# Minibinder mutants against a pecan NAC domain protein

Target, a NAC domain-containing protein from Carya illinoinensis: MYEEYCVLRFCPTDKELVECYLKRKISNQPVPVSWIVSANIYRHKPEFLSKVFKDYGETEWYFFTPRDRKYPNGTHPSRSTDGGYWKATGVDKSTESHGEHIGFKKSLVFYRGKPPKGVKTNWIMYEFTVKDPPQNKRDANDMRLDDWVLCRVKNKIDKSPKTRTEVDVDNENFDIVNDTENDTLWNLENAL

Starting binder, 63 residues: MKISKENLEKILAVRESGKKKWRFTYPNGSEVLEKDSEESKEYLALLEDLEDGQLPLKIEPVE

Predicted complex (target, then binder):
Amino acid sequence: MYEEYCVLRFCPTDKELVECYLKRKISNQPVPVSWIVSANIYRHKPEFLSKVFKDYGETEWYFFTPRDRKYPNGTHPSRSTDGGYWKATGVDKSTESHGEHIGFKKSLVFYRGKPPKGVKTNWIMYEFTVKDPPQNKRDANDMRLDDWVLCRVKNKIDKSPKTRTEVDVDNENFDIVNDTENDTLWNLENAL
Amino acid sequence: MKISKENLEKILAVRESGKKKWRFTYPNGSEVLEKDSEESKEYLALLEDLEDGQLPLKIEPVE
């Protein structure tokens, strides 16, 4: 049975990630055979994850991960480690199936250091969430924001332009000024 | 997601031991690290964050 999946490439679309994998994981239904790792990844540098899970990917890795809120009663997830943080780089995009909104896709870039002085890296993440997540633990002491979201973590391995043989500068798309995430709130709360 | 009993035992073995150097072995490599190094702490934190059976991470004292 699982050998049939070994002849298929693991190249899911955004729709498949949400419908075939994430929704099933959230509902405790069987998930198709895949290379998706279940781990709380937000406390870990992507370099570390790629090293430890090297056999699960080449340039990109897939994770089912919980999200914990940064503050009690808050709605903002914690996305920082001791050496870096994930910063949103644009507006959330709707993920749709048959014209129906089924979830969201957020783009993030990993920065080394502490906000706002972090140094941008070549690590990007696409974070997938479902539209209507179950409300399993919503008391005042519950720091869990989501039981499961799905993250696609990618190291940008783009060839440098010929005029830039050692520096990767082709990611202006991730520096779009219309980033509506709470960078200011992030900075204030991480100033301690 | 709950910390597995197996992973908790590995974490406690490192934190409660007097041994200073530990070998962390994962499927495609290993590192010898000081118990209190930032790198060692990152491996222990990952064990807290893994679902059971996701990664065989072996931890052994060196001395």
């Amino acid at each position: 049975m699982y050998e049939e999946y070994c002849v298929l490439r693991f190249c899911p679309t955004d729709k498949e990630l949400v419908e075939c994998y994430l929704k099933r994981k959230i509902s405790n239904q069987p998930v198709p055979v895949s290379w998706i790792v279940s781990a709380n990844i937000y406390r870990h540098k992507p370099e570390f994850l790629s090293k430890v899970f090297k056999d699960y990917g080449e340039t990109e890795w897939y994770f089912f991960t919980p999200r914990d809120r940064k503050y009690p009663n808050g709605t903002h997830p914690s996305r920082s480690t001791d050496g870096g943080y994930w910063k949103a780089t644009g507006v959330d995009k709707s993920t749709e199936s048959h014209g129906e909104h089924i979830g969201f896709k957020k783009s993030l870039v990993f920065y080394r250091g502490k906000p706002p002085k972090g140094v941008k890296t070549n690590w990007i993440m696409y974070e997938f969430t479902v539209k209507d997540p179950p409300q399993n633990k919503r008391d005042a002491n519950d720091m869990r924001l989501d039981d499961w979201v799905l993250c696609r973590v990618k190291n940008k391995i783009d060839k440098s332009p010929k005029t830039r043989t050692e520096v990767d500068v082709d990611n202006e798309n991730f520096d779009i000024v219309n980033d509506t995430e709470n960078d200011t709130l992030w900075n204030l709360e991480n100033a301690l | 997601m709950k910390i597995s009993k197996e992973n908790l035992e590995k974490i406690l073995a490192v934190r409660e031991s007097g041994k200073k150097k530990w070998r962390f072995t994962y499927p495609n490599g290993s590192e010898v690290l000081e118990k209190d190094s930032e790198e060692s702490k990152e491996y222990l934190a990952l064990l807290e964050d893994l679902e059971d059976g996701q990664l065989p991470l072996k931890i052994e004292p060196v001395e």

The site ran mainly from target Ile36 to Tyr56, a short strand followed by loop and helical segments, with Lys25, Pro66 and Trp148 alongside. It offered a hydrophobic patch (Phe48, Val52, Phe53) bordered by positive charges (Arg43, Lys45, Lys51). The binder met it chiefly with its second helix and the following loop. Nothing here was measured: all structures and binding effects were computed.

## 1. Y43F + L50Y + L55V

This mutant was predicted to bind worse than the starting sequence, the initial working design. Binder Tyr43 had hydrogen-bonded to target Lys51, which phenylalanine cannot do, and binder Leu50 and Leu55 had covered target Phe53. The mutant could not be placed reliably, so a poorer fit to the patch was only an inference.

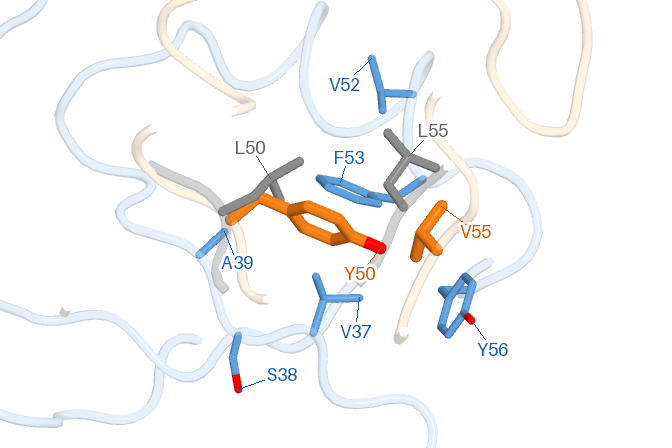
L50Y and L55V near target Val52, Phe53 and Tyr56, with old side chains gray, new ones orange and target residues blue. The close-ups each come from a single predicted structure, whose polar contacts are dashed; the discussion ignores those that don't recur across predictions.

## 2. A45L + E48D

The modelled interaction got weaker. In the second helix, binder Ala45 had reached target Arg43 through its backbone, and binder Glu48 through a salt bridge. Leucine's bulk or aspartate's weaker helix preference may have disturbed this edge, but the binding position was too uncertain to tell.

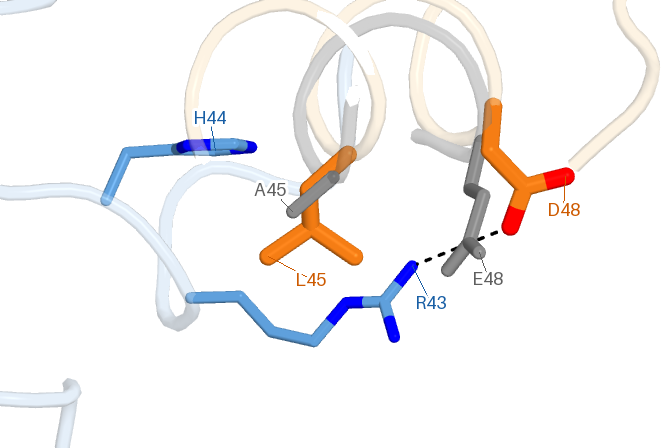
A45L and E48D beside target Arg43 and His44.

## 3. L46P + E51K + Q54M

By the model, this mutant was far less likely to bind, and no dependable complex emerged. Proline probably disrupted the helix where binder Leu46 had lain against target His44, Phe48, Val52 and Phe53. E51K reversed a charge paired with target Lys25, and Q54M removed a side chain that hydrogen-bonded to the backbone of target Ser38.

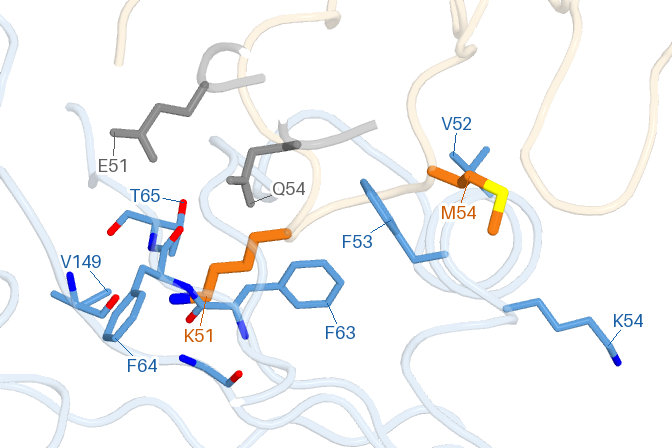
Q54M and E51K laid onto the earlier design's pose, with target residues including Val52, Phe53 and Lys54.

## 4. E31L + E42M + L55Y

Together these mutations were predicted to be harmless, with no gain, and the working design stayed. Binder Leu31 gave up the salt bridge to target Lys51, which binder Glu39 took over. Binder Met42 still touched target Phe48 but could not pair with Lys45. Binder Tyr55 left target Val52 and Phe53 for Val37, Tyr56 and a hydrogen bond to the Ile36 backbone, while binder Gln54 lost its hydrogen bonds. Gains and losses apparently balanced.

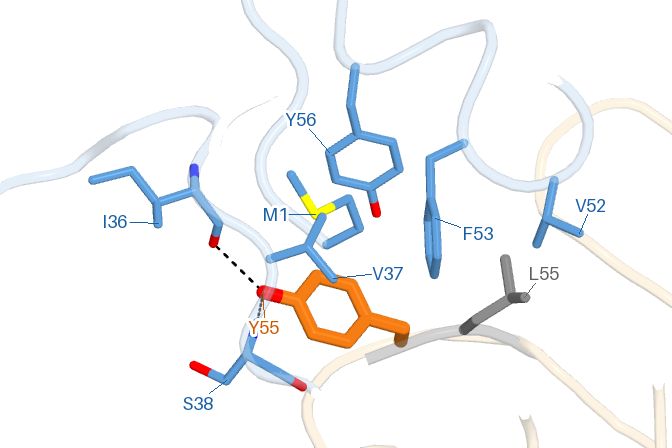
L55Y among target Ile36, Val37, Val52, Phe53 and Tyr56.

## 5. M1E + E48R + E51D

This combination was predicted to be very harmful. Binder Met1 had rested against target Pro66 and Trp148, nonpolar neighbours ill suited to glutamate. E48R put a positive charge opposite target Arg43, and E51D shortened the side chain reaching target Lys25 and Ser38. Any could have contributed, as the model found no reliable placement.

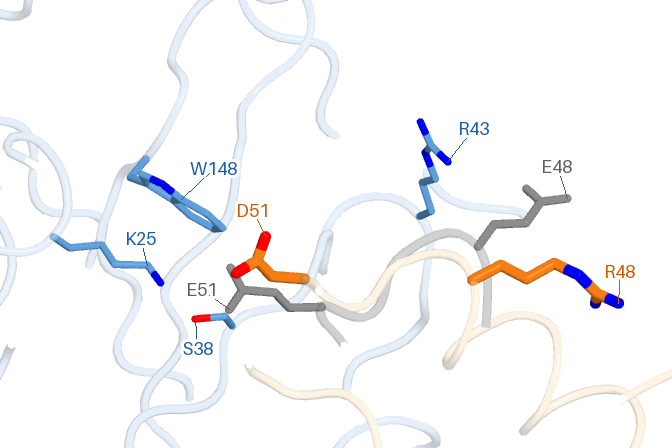
E51D and E48R with target Lys25, Ser38, Arg43 and Trp148.

## 6. N28R + Y43R + E51D

The mutant was predicted to bind much worse, with its position on the target unresolved. Binder Asn28 had sat by target Lys54, and binder Tyr43 by Phe48 and Lys51, so both arginines risked repulsion. E51D had now appeared in two heavy losses, though never alone.

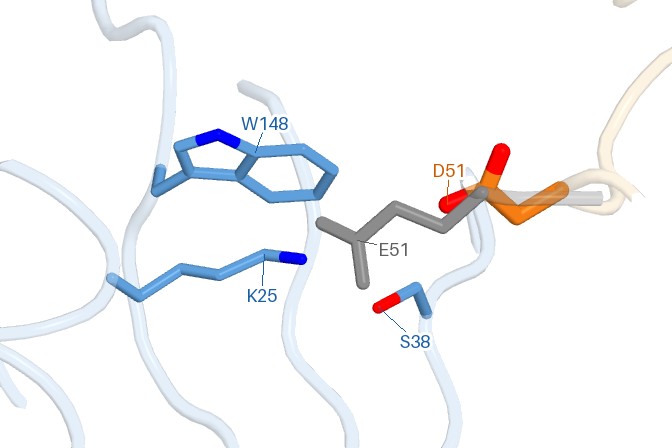
E51D near target Lys25, Ser38 and Trp148.

## 7. N28H + L46V

Binding became less likely, by the model. Valine is shorter than leucine and less comfortable in a helix, so binder position 46 may have covered target Phe48 and Phe53 less well. Without a trustworthy complex, this could not be separated from the histidine introduced beside target Lys54.

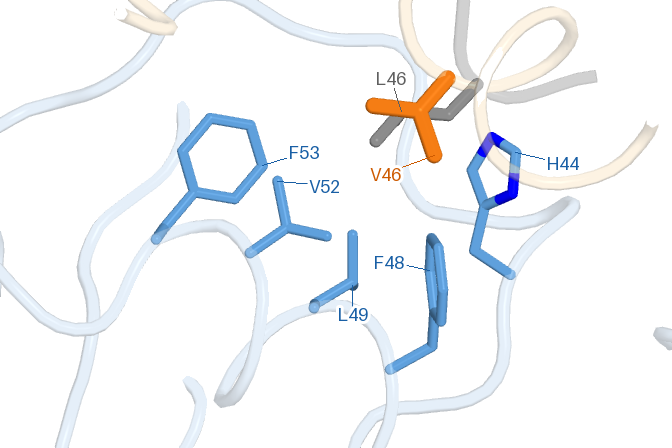
L46V facing target His44, Phe48, Val52 and Phe53.

## 8. E42I + A45E

The pair was predicted to be harmful and left the binding position uncertain. Binder Glu42 lost its charge partnership with target Lys45, but so had the tolerated mutant carrying E42M. Isoleucine's branched shape, or glutamate replacing the small binder Ala45 near target Arg43, seemed a likelier cause.

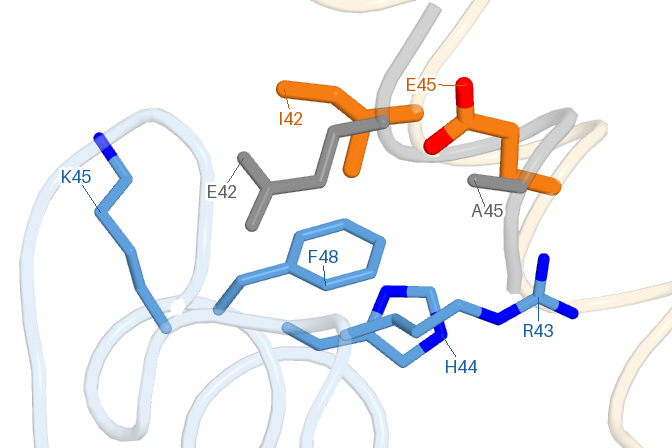
E42I and A45E near target Arg43, His44, Lys45 and Phe48.

## 9. T25S + D49S + P56K

The modelled interaction got much stronger, and this mutant became the working design. Only binder position 49 touched the target steadily. Aspartate there had contacted target Asn40, Arg43 and His44, whereas serine nestled against Ala39 and Asn40 and hydrogen-bonded to the Asn40 backbone. The gain came despite the loss of salt bridges from binder positions 42, 48 and 49. A small, neutral residue may have fitted more snugly, although T25S and P56K could have helped indirectly.

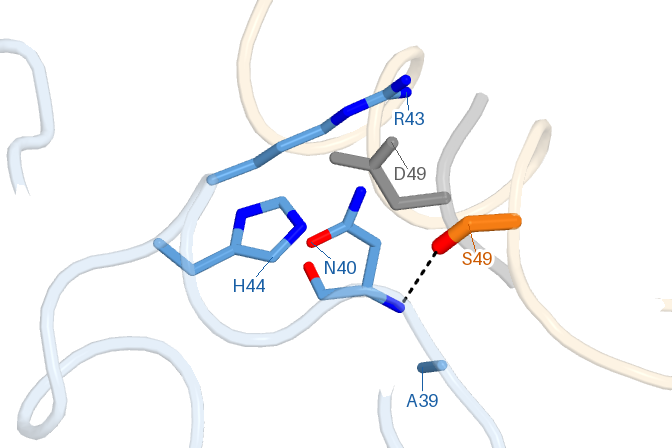
D49S beside target Ala39, Asn40, Arg43 and His44.

## 10. E31Y

This mutant was predicted to bind worse than the new working design. Glutamate on the binder's second strand had formed a salt bridge with target Lys51, while tyrosine only grazed Lys51 and Lys54. Binder Glu39 stepped in, as in mutant 4, but this time binder Tyr43 lost its hydrogen bond to Lys51. The bulky ring apparently suited this charged edge less well.

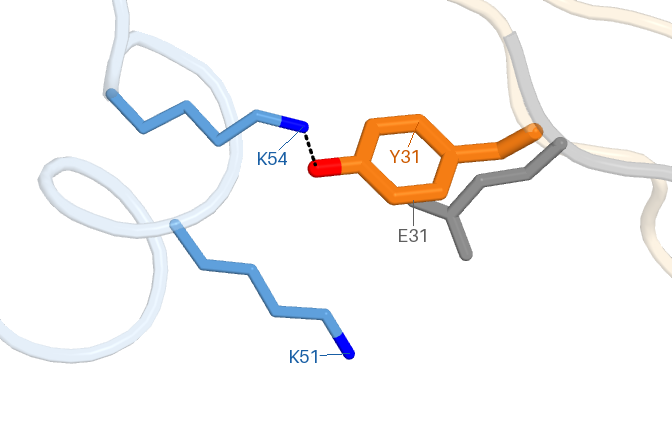
E31Y near target Lys51 and Lys54, with the old binder laid onto the new pose.

## 11. Y43V + E51M + Q54T

A large drop in binding was predicted, and the model settled on no clear arrangement. Valine removed the binder ring that had lain on target Phe48. Methionine could not reproduce binder Glu51's side-chain bonds to target Lys25 and Ser38, and threonine probably lacked binder Gln54's reach to the Ser38 backbone.

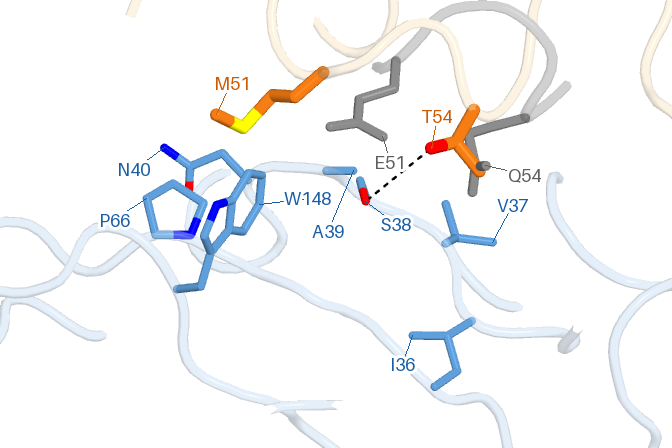
E51M and Q54T near target Ile36, Val37, Ser38 and Trp148.

## 12. A13K + D52P

These mutations were predicted to be helpful and were carried forward. Neither binder position had a lasting target contact before or after. Binder Glu48 regained its salt bridge to target Arg43, while binder Leu46 lost touch with target Val52. Proline may have stiffened the loop carrying binder Glu51 and Gln54, but its effect was not isolated from A13K in the first helix.

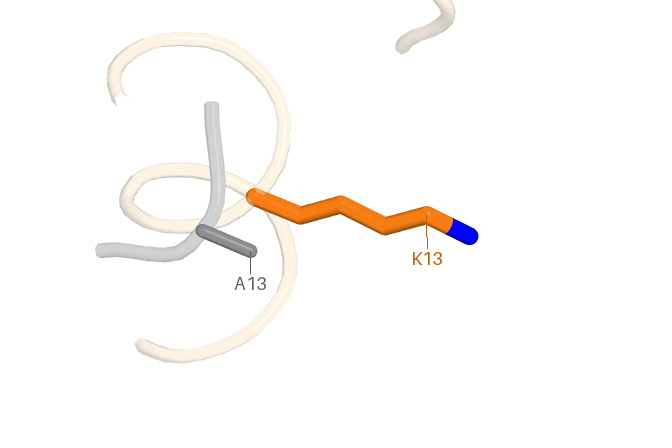
A13K, with no target residue close enough to be drawn.

## 13. S40G

The modelled interaction weakened. Neither serine nor glycine at this binder position engaged the target, so contacts did not explain the result. Glycine may have loosened the second helix, which carried much of the interface.

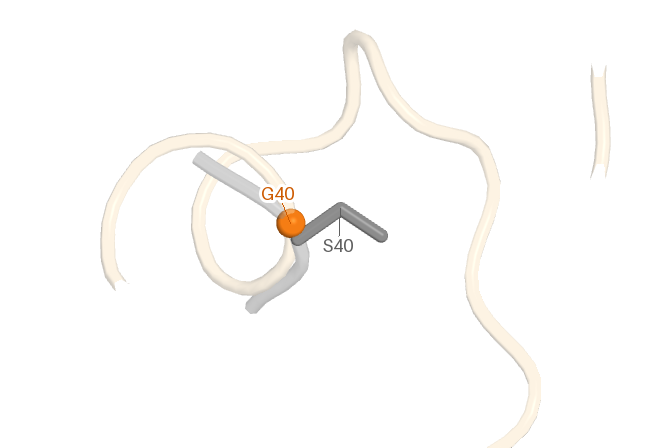
S40G, with no target residue within drawing range.

## 14. E38H + A45Q + E48L

The model made this mutant much less likely to bind. Binder His38 touched target Asp82, relieving a pairing of like charges, but binder Gln45 only brushed target Arg43 and His44, and binder Leu48 traded the Arg43 salt bridge for a glancing contact with target Leu188. Binder Leu46 regained target Val52, while binder Ser49, Gln54 and Leu55 lost contact with target Ala39, Ser38 and Val52, respectively. Mutant 9 had done well without that salt bridge, so a broader shift in fit seemed more plausible.

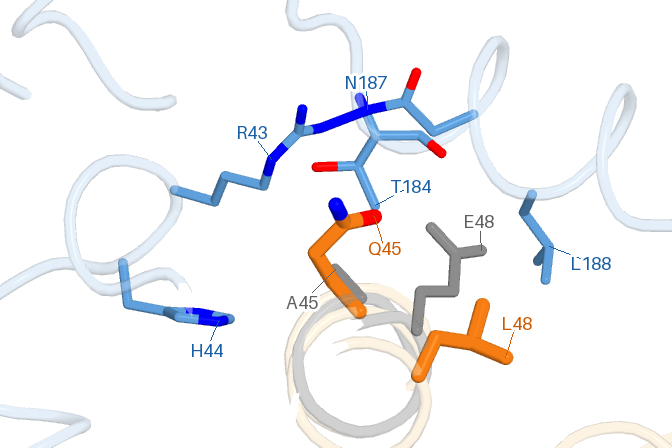
A45Q and E48L near target Arg43, His44 and Leu188, with the old binder laid onto the new pose.

## 15. K19F

This mutant was predicted to bind better and replaced the working design. The binder loop position made no persistent target contact with either side chain, and the only interface change was that binder Gln54 no longer rested against target Ser38. The contacts left the gain unexplained.

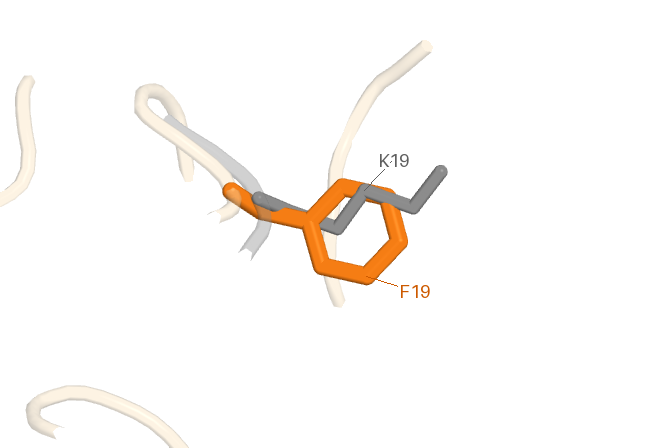
K19F, with no target residue near enough to show.

## Final design

The best design carried A13K + K19F + T25S + D49S + D52P + P56K: MKISKENLEKILKVRESGFKKWRFSYPNGSEVLEKDSEESKEYLALLESLEPGQLKLKIEPVE

It was predicted to bind far better than the start, with a confidently modelled interface. Of its mutated residues, only Ser49 touched the target steadily.

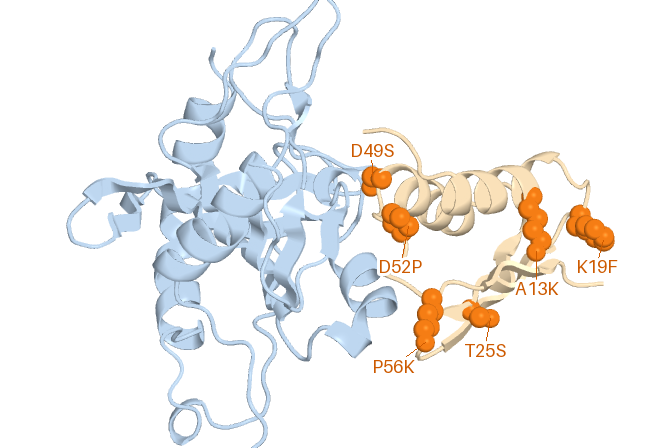
The final complex, with the target pale blue, the binder pale orange and side chains that differ from the start as orange spheres.

## What the target wanted

The predictions favored hydrophobic cover for target Phe48, Val52 and Phe53, supplied by binder Tyr43, Leu46, Leu50 and Leu55, with binder Met1 against target Pro66 and Trp148. Around this core they favored acidic partners for the target's positive charges: binder Glu31 for Lys51, Glu42 for Lys45, Glu48 for Arg43 and Glu51 for Lys25. The first three pairings could be lost in some settings, but every mutant replacing Glu51 was predicted to bind far worse, always alongside other mutations.

Along target Ile36 to Asn40, the best models used hydrogen bonds from binder Glu51, Gln54 and a small, polar Ser49. Single mutations argued against tyrosine at binder position 31 and glycine at 40, and for phenylalanine at 19. Combined mutations suggested, less firmly, avoiding positive charges opposite the target's lysines and Arg43, larger residues at binder position 45, and replacements for binder Tyr43 or Leu46.